# Reading a nanobody interface on methyltransferase G

The target, ribosomal RNA small subunit methyltransferase G from Alphaproteobacteria: MSNEGLFSFLDVSRETISKLNTYHSLLKQHAAHYNLVGRSTLDHVVERHFKDSAQLQKYIDPTKSLIDIGAGAGFPGLVLAMLGNTKLTLVDSVTKKVNFLKVVSRETSTEVKIIHDRVENIQGMSFDQITCRAFASLDKILTLTKDLRGKHTTYILLKGESVKKEIEDAQRCWSFTTEFHQSITDDRGVILIVKNVVAKSKKNEKNH

The starting nanobody: EVQLVESGGGLVQAGGSLRLSCVASGISLSKFLGAWYRQPPGNERDWVATILGKLIVYADSVKGRFTVSRDNAKNTLYLQMNSLEPEDTATYYCWDDRNKIWGQGTLVTVSS

A model of the two together, with the target as the first chain:
Amino acid sequence: MSNEGLFSFLDVSRETISKLNTYHSLLKQHAAHYNLVGRSTLDHVVERHFKDSAQLQKYIDPTKSLIDIGAGAGFPGLVLAMLGNTKLTLVDSVTKKVNFLKVVSRETSTEVKIIHDRVENIQGMSFDQITCRAFASLDKILTLTKDLRGKHTTYILLKGESVKKEIEDAQRCWSFTTEFHQSITDDRGVILIVKNVVAKSKKNEKNH
Amino acid sequence: EVQLVESGGGLVQAGGSLRLSCVASGISLSKFLGAWYRQPPGNERDWVATILGKLIVYADSVKGRFTVSRDNAKNTLYLQMNSLEPEDTATYYCWDDRNKIWGQGTLVTVSS
């Protein structure tokens, strides 16, 4: 049975709806085997994962490169790729998750670059835009991705109630500018836009 | 129609204080993310502070000197600015995230 109504909240082509429906079906079929999402969220997967990811599109320039770090089951990255972000790279170190990402890419004909590695091991590449969901605290994200950012790189991050503490902790080591946007899927969730990341000189000094 | 009107800007000497107000109409500030941004002359707009429910967060450059508050009865967001410095000189904007709209701004000039 088609799930055409599941994604009616998106103003997208029939082809994109078909990709999202296929992804949804693959996720449900493979969820328990690959430990892709929590069992309690599987019944509400459209709201808790797809809509949560899709809301990021308005903050992303689809003509610029984008990397989703700790891509997991493909949220937000695979959703964003299906929404038209053609320069998308997905990174995850977990074999089962990488295999699932490849299955979805093939079955939906969604072109993405998939890197099976730890994010800090990626070298020789920089990205215009970096996104993740539930990957790490802000300070750790900024640390692990320092070799992935250039002068104009923008972070587009889904954050929850811990965002105040995460920003305060990151400010000890990093200077950055930020924007906040309210999540449409969680009254206490925010979309955090981070730019102009520079290591603070006091914290950046080497011991010895 | 959602509108945001900032007021309270002006000229102040370094070390002084000002309180900015943002009066909203057409939206309840208690339910949605509100924020203060500022644009120094010749520069890009910088984030200053955000309030969403109990969440209140400040830019590192203003932490300890600026305080955001909200009066729900007056549907007004405030920015109390203390210990002002010349680098605080900017046009200050209130932001309504639900409708993605800025107010017209209020100019704050801090003289040495």
């Amino acid at each position: 049975m088609s799930n055409e109504g599941l994604f009616s909240f998106l103003d997208v082509s029939r082809e994109t709806i078909s990709k999202l429906n296929t992804y949804h079906s693959l996720l449900k079929q493979h969820a328990a085997h690959y430990n892709l999402v929590g069992r309690s969220t599987l019944d509400h997967v459209v709201e808790r994962h797809f809509k949560d990811s899709a809301q990021l599109q308005k903050y992303i320039d689809p003509t610029k490169s984008l990397i989703d770090i700790g891509a997991g089951a493909g949220f937000p990255g695979l959703v964003l790729a299906m929404l038209g972000n053609t320069k998308l790279t997905l990174v995850d170190s977990v074999t089962k998750k990488v295999n699932f990402l490849k299955v979805v890419s093939r079955e939906t004909s969604t072109e993405v670059k998939i890197i099976h590695d730890r994010v800090e091991n990626i070298q020789g590449m920089s990205f215009d835009q970096i996104t993740c969901r539930a990957f790490a605290s802000l300070d750790k994200i900024l640390t692990l991705t320092k070799d992935l950012r250039g002068k104009h790189t923008t972070y587009i991050l889904l954050k929850g109630e811990s965002v105040k503490k995460e920003i305060e902790d990151a400010q000890r080591c990093w200077s950055f500018t930020t924007e906040f946007h309210q999540s449409i899927t969680d009254d206490r969730g925010v979309i955090l836009i981070v730019k102009n990341v520079v290591a603070k000189s006091k914290k950046n000094e080497k011991n010895h | 129609e959602v509108q945001l009107v900032e007021s309270g800007g002006g000229l102040v000497q370094a070390g002084g204080s000002l309180r900015l107000s943002c009066v909203a109409s057409g939206i309840s500030l208690s339910k949605f993310l509100g924020a203060w941004y500022r644009q120094p002359p010749g520069n890009e707009r910088d984030w200053v502070a955000t309030i969403l429910g109990k969440l209140i967060v400040y830019a590192d450059s203003v932490k300890g000197r600026f305080t955001v508050s909200r009066d729900n009865a007056k549907n007004t967001l405030y920015l109390q600015m203390n210990s002002l410095e010349p680098e605080d000189t900017a046009t200050y904007y209130c932001w309504d995230d639900r409708n993605k709209i800025w107010g017209q701004g209020t100019l704050v000039t801090v003289s040495s």

The site centres on a target strand carrying F180, H181 and Q182, and a helix carrying K164, I167 and Q171. The nanobody meets the strand with L33, W47, T50, L52 and D97, and the helix mainly with residues 55 to 60. Numbering runs sequentially along each chain, without an antibody scheme.

All structures and binding effects here come from computer prediction, not from the bench. Each step makes swaps in the baseline, the best design so far.

## 1. K31->E + T50->V

Does the K31->E + T50->V variant at least match the baseline?

Prediction: No, it falls far short.

Binder K31, in CDR1, only grazes target Q182, while T50, in CDR2, rests on target F180. Glutamate reverses a charge, and valine keeps threonine's shape but drops its hydroxyl. The variant has no reliable placement on the target, so we can't tell which swap hurts.

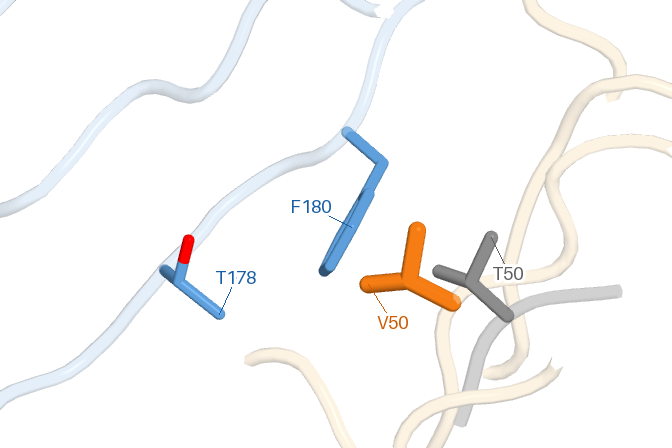
T50->V overlaid on the baseline pose near target T178 and F180, with the old side chain gray, the new one orange and target residues blue. The close-ups each come from a single predicted structure, whose polar contacts are dashed; some don't hold up in repeat predictions, and the text doesn't count them.

## 2. L33->N + D97->V

Would you expect L33->N + D97->V to loosen the binder's hold?

Prediction: Yes, it loosens a great deal.

Binder L33 lies against target F180, H181 and Q182. D97, in CDR3, hydrogen-bonds to target H181 and the Q182 backbone. Asparagine makes a greasy contact polar, and valine's side chain cannot hydrogen-bond. Either could explain why the model no longer settles on a pose.

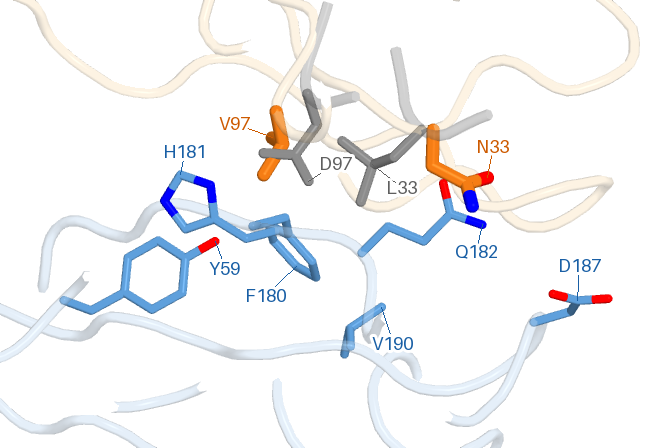
L33->N + D97->V overlaid on the baseline pose, with target F180, H181 and Q182 among the residues drawn.

## 3. F32->M + L52->V

How does F32->M + L52->V alter recognition of the target?

Prediction: Recognition worsens sharply.

Binder F32 just brushes target Q182, and L52 packs against it. Both replacements stay hydrophobic, yet no dependable complex emerges. Valine may be too short to do leucine's job, though the methionine could also be responsible.

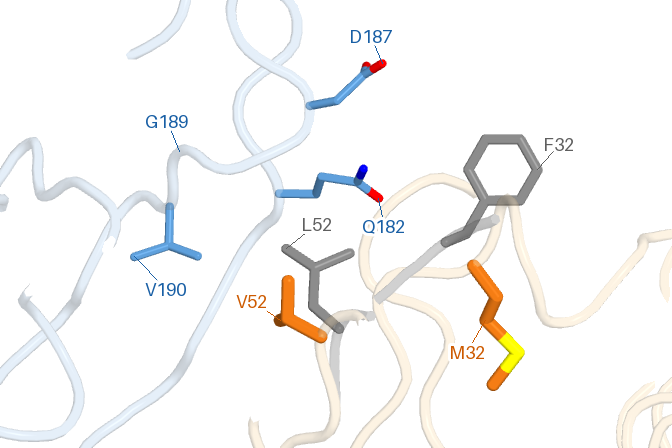
F32->M + L52->V overlaid on the baseline pose beside target Q182, D187 and V190.

## 4. L33->Y + L52->I

Does L33->Y + L52->I hold its own against the baseline?

Prediction: No, it trails by a wide margin.

Both binder leucines touch target Q182. Tyrosine adds a bulky ring, and isoleucine moves the branch closer to the backbone. The binding mode becomes uncertain, perhaps because this patch cares about shape as well as greasiness.

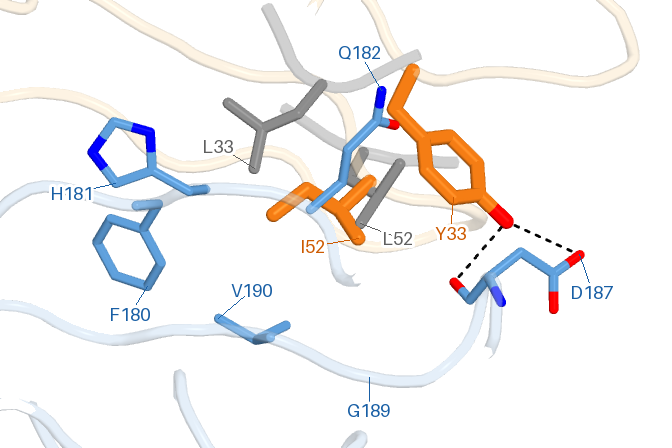
L33->Y + L52->I with target F180, H181, Q182 and V190.

## 5. F32->I + L52->R

Should F32->I + L52->R weaken the grip?

Prediction: Yes, severely.

Isoleucine trims a CDR1 side chain that hardly reaches target Q182. Arginine puts a long, charged group where binder L52 packs against that same residue. With no trustworthy pose to inspect, this pair alone can't separate the effects.

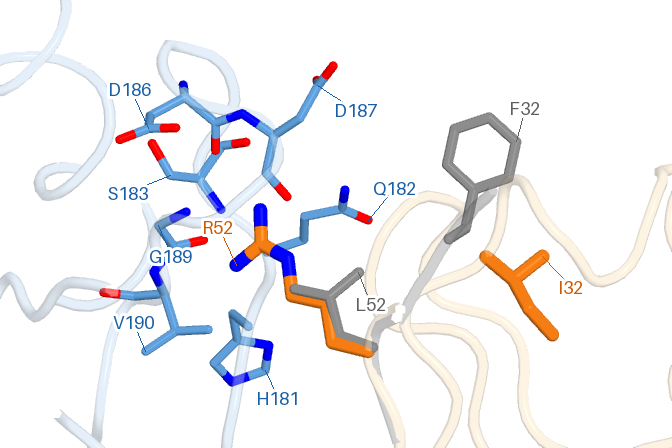
F32->I + L52->R overlaid on the baseline pose near target Q182, D186, D187 and V190.

## 6. V57->E + D97->Y

What does V57->E + D97->Y do to recognition?

Prediction: It gets much worse.

Binder V57 nestles among target K164, I167 and F180, a largely nonpolar spot where a charge is probably costly. Tyrosine replaces D97's compact carboxylate with a large ring beside target H181. Again the model cannot place the nanobody with confidence.

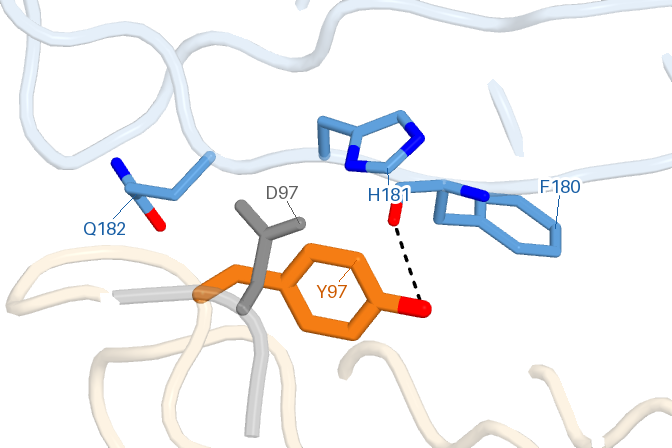
D97->Y beside target F180, H181 and Q182.

## 7. F32->I

Is F32->I at least as good as the baseline?

Prediction: Yes, and better.

Binder I32 only skims target Q182, as phenylalanine did. Around it, binder K31 gains a backbone hydrogen bond to Q182, and R98 packs against that residue too. Packing is lost between binder W47 and target T178, binder L52 and target Q182, and binder V57 and target I167.

The benefit seems indirect, perhaps a resettling of CDR1. It also points to L52->R as the trouble in step 5. F32->I joins the baseline.

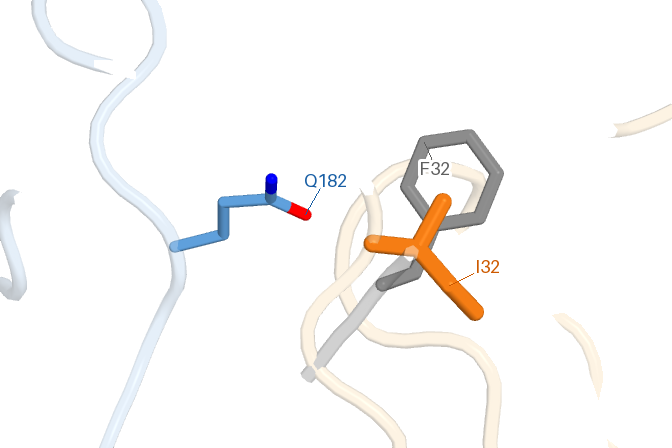
F32->I next to target Q182.

## 8. L55->M + D97->E

Would you expect L55->M + D97->E to loosen the hold?

Prediction: Yes, considerably.

Binder E97 keeps aspartate's hydrogen bonds to target H181 and Q182. M55 still touches target V163 but gives up leucine's contact with K164. Binder R98 leaves target Q182, and binder K100 loses its hydrogen bond to target Y59.

There are gains too: binder V57, D60 and K63 engage target I167, K200 and Q171, respectively. This mixed exchange doesn't readily explain so large a drop.

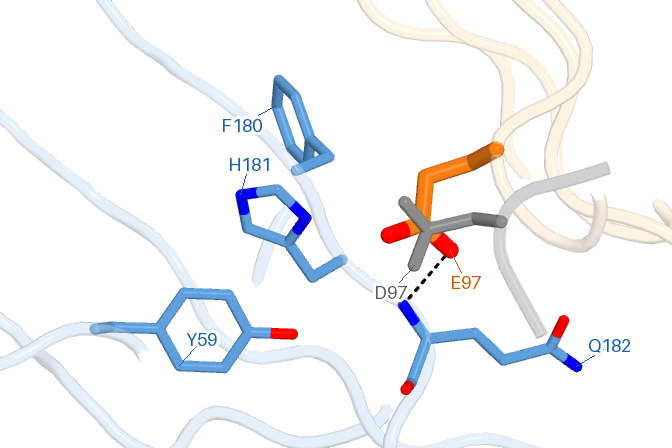
D97->E with target Y59, F180, H181 and Q182.

## 9. S28->T + V57->I

How does S28->T + V57->I affect recognition?

Prediction: Recognition improves.

Binder position 28, in CDR1, makes no lasting target contact either way. I57 meets the same partners as valine, target K164 and F180, and its extra carbon may fill the space more snugly. That is an inference, since the swaps arrive together. Both are carried forward.

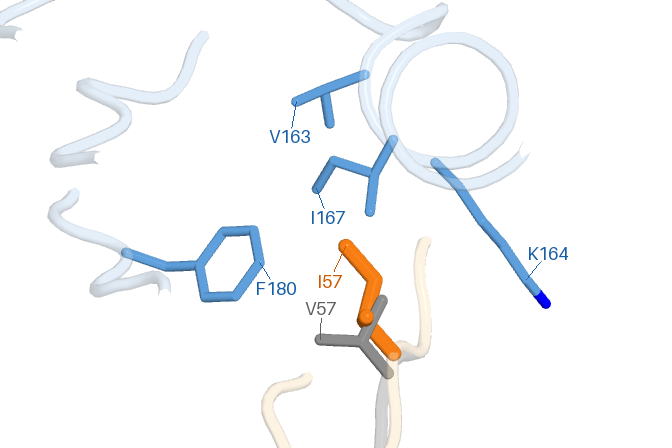
V57->I among target V163, K164, I167 and F180.

## 10. L33->N + I57->E

Does L33->N + I57->E come up to the baseline's level?

Prediction: No, it lands far below.

Binder L33 and I57 both press on target F180, and both swaps make that contact polar. No convincing pose remains. Each replacement has now appeared in two unsuccessful pairs, which suggests a need for hydrophobic cover here, though neither is tested alone.

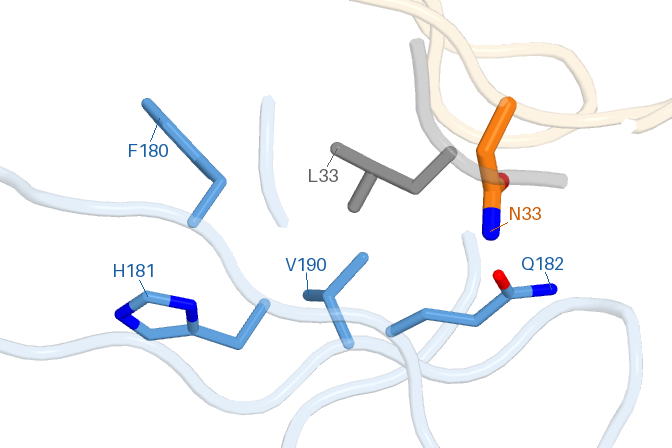
L33->N overlaid on the baseline pose by target F180, H181, Q182 and V190.

## 11. G34->N + I56->E

Will G34->N + I56->E slacken the binder's hold?

Prediction: No, it tightens it.

Binder position 34 has no steady target contact before or after. E56 keeps isoleucine's backbone hydrogen bond to target K164. A negative charge near that lysine may help, but no salt bridge appears.

The pose also shifts. Binder D46 and the W47 backbone, both framework, now hydrogen-bond to target T177, and I32 packs against target Q182. Binder K31 and L33 give up their backbone bonds to Q182, and L55 leaves target V163. Neither swap can claim sole credit, and both enter the baseline.

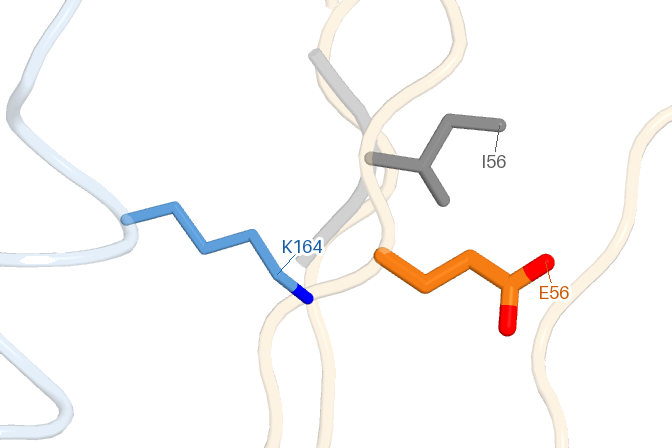
I56->E beside target K164.

## 12. T28->S + G53->R

How does T28->S + G53->R change recognition?

Prediction: It deteriorates markedly.

Binder position 28 stays clear of the target. R53, in CDR2, forms a salt bridge with target D187 where glycine made no steady contact, but it also approaches the positive target R188. The bonds to target T177 vanish, as does binder I32's packing on target Q182. Binder L33 and K100 regain hydrogen bonds to target Q182 and Y59.

Charge repulsion or the loss of glycine's flexibility may outweigh the salt bridge, though undoing the threonine could contribute.

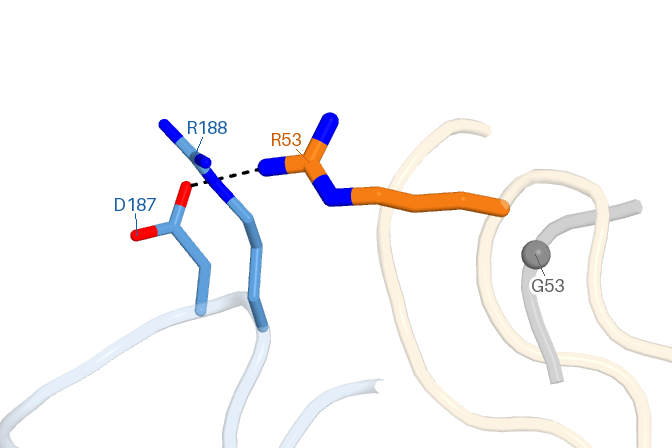
G53->R near target D187 and R188.

## 13. I32->K + K54->E

Can I32->K + K54->E keep pace with the baseline?

Prediction: Yes, it roughly matches it.

Binder K32 still packs against target Q182, plausibly through its carbon chain, and adds a salt bridge to target D187. Position 54, in CDR2, has no stable contact with either charge. An exposed salt bridge competes with water, which may explain the lack of gain. The baseline stays.

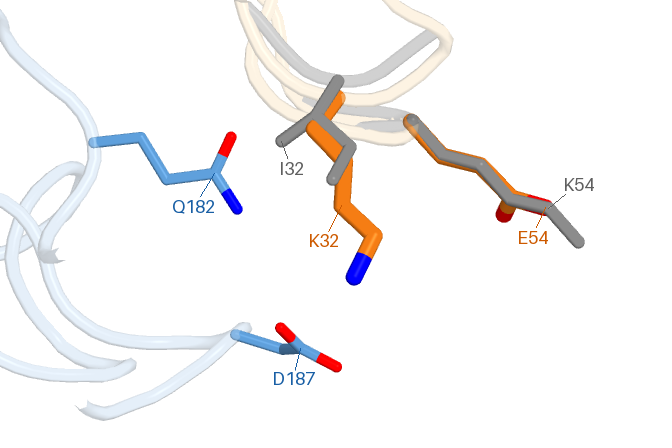
I32->K + K54->E with target Q182 and D187.

## 14. L33->T + A59->P

Would you expect L33->T + A59->P to loosen the grip?

Prediction: Yes, drastically.

Threonine is shorter and more polar than binder L33, which spans target F180 to Q182. Binder A59 scarcely reaches target Q171, but proline could strain the backbone between Y58 and D60, which both engage that glutamine. The pose is too uncertain to tell these explanations apart.

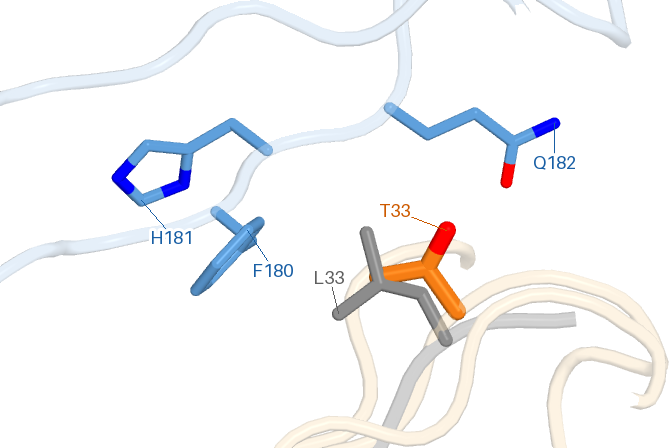
L33->T against target F180, H181 and Q182.

## 15. K54->E

What does K54->E alone do to recognition?

Prediction: Recognition is about the same.

Neither lysine nor glutamate at this binder position makes a lasting target contact. That suggests I32->K is also roughly neutral in step 13, with no hidden gain cancelled by its partner. The baseline is unchanged.

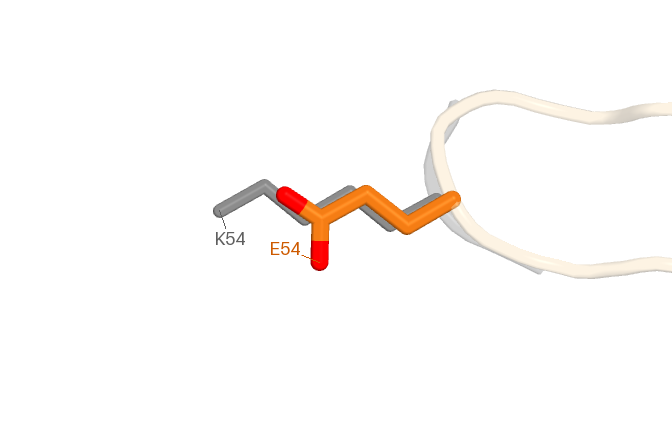
K54->E, with no target residue close enough to draw.

## What this target wants

The best design comes from step 11 and carries S28->T + F32->I + G34->N + I56->E + V57->I. It is predicted to bind far better than the start, with a confidently modelled interface.

Its sequence: EVQLVESGGGLVQAGGSLRLSCVASGITLSKILNAWYRQPPGNERDWVATILGKLEIYADSVKGRFTVSRDNAKNTLYLQMNSLEPEDTATYYCWDDRNKIWGQGTLVTVSS

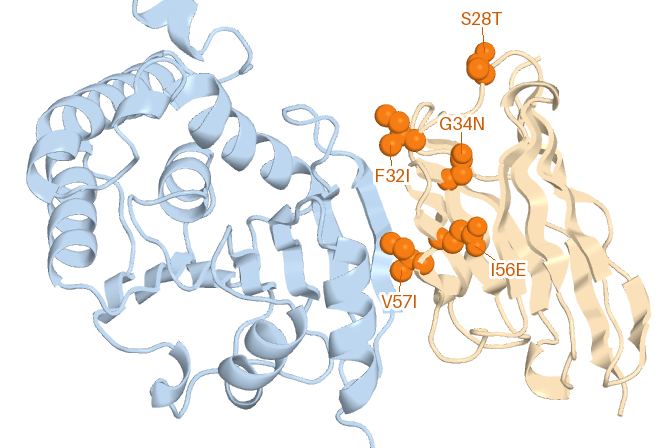
The final complex, with the target pale blue, the binder pale orange and side chains that differ from the start as orange spheres.

The predictions favor close cover of target F180 by binder L33, W47, T50 and a branched hydrophobic residue at 57, with isoleucine in the best design. They favor leucine at binder 52, which ends up against target V190, and at 55, against target K164. Isoleucine beats phenylalanine at binder 32, where lysine also seems tolerated.

Polar contacts surround that core. Binder D97 bonds to target H181 and Q182, while binder D46 and W47 hold target T177. Binder E56 bonds through its backbone to target K164. Binder Y58 and K63 hydrogen-bond to target Q171, and binder D60 pairs with target K200. Binder position 54 accepts either charge.

The predictions argue against polar or bulky replacements at binder 33, glutamate at 57, arginine at 53, and moving away from L52 or D97. Those warnings come from paired swaps, so they are provisional. Finally, new salt bridges to target D187 bring no predicted gain in either variant that forms one.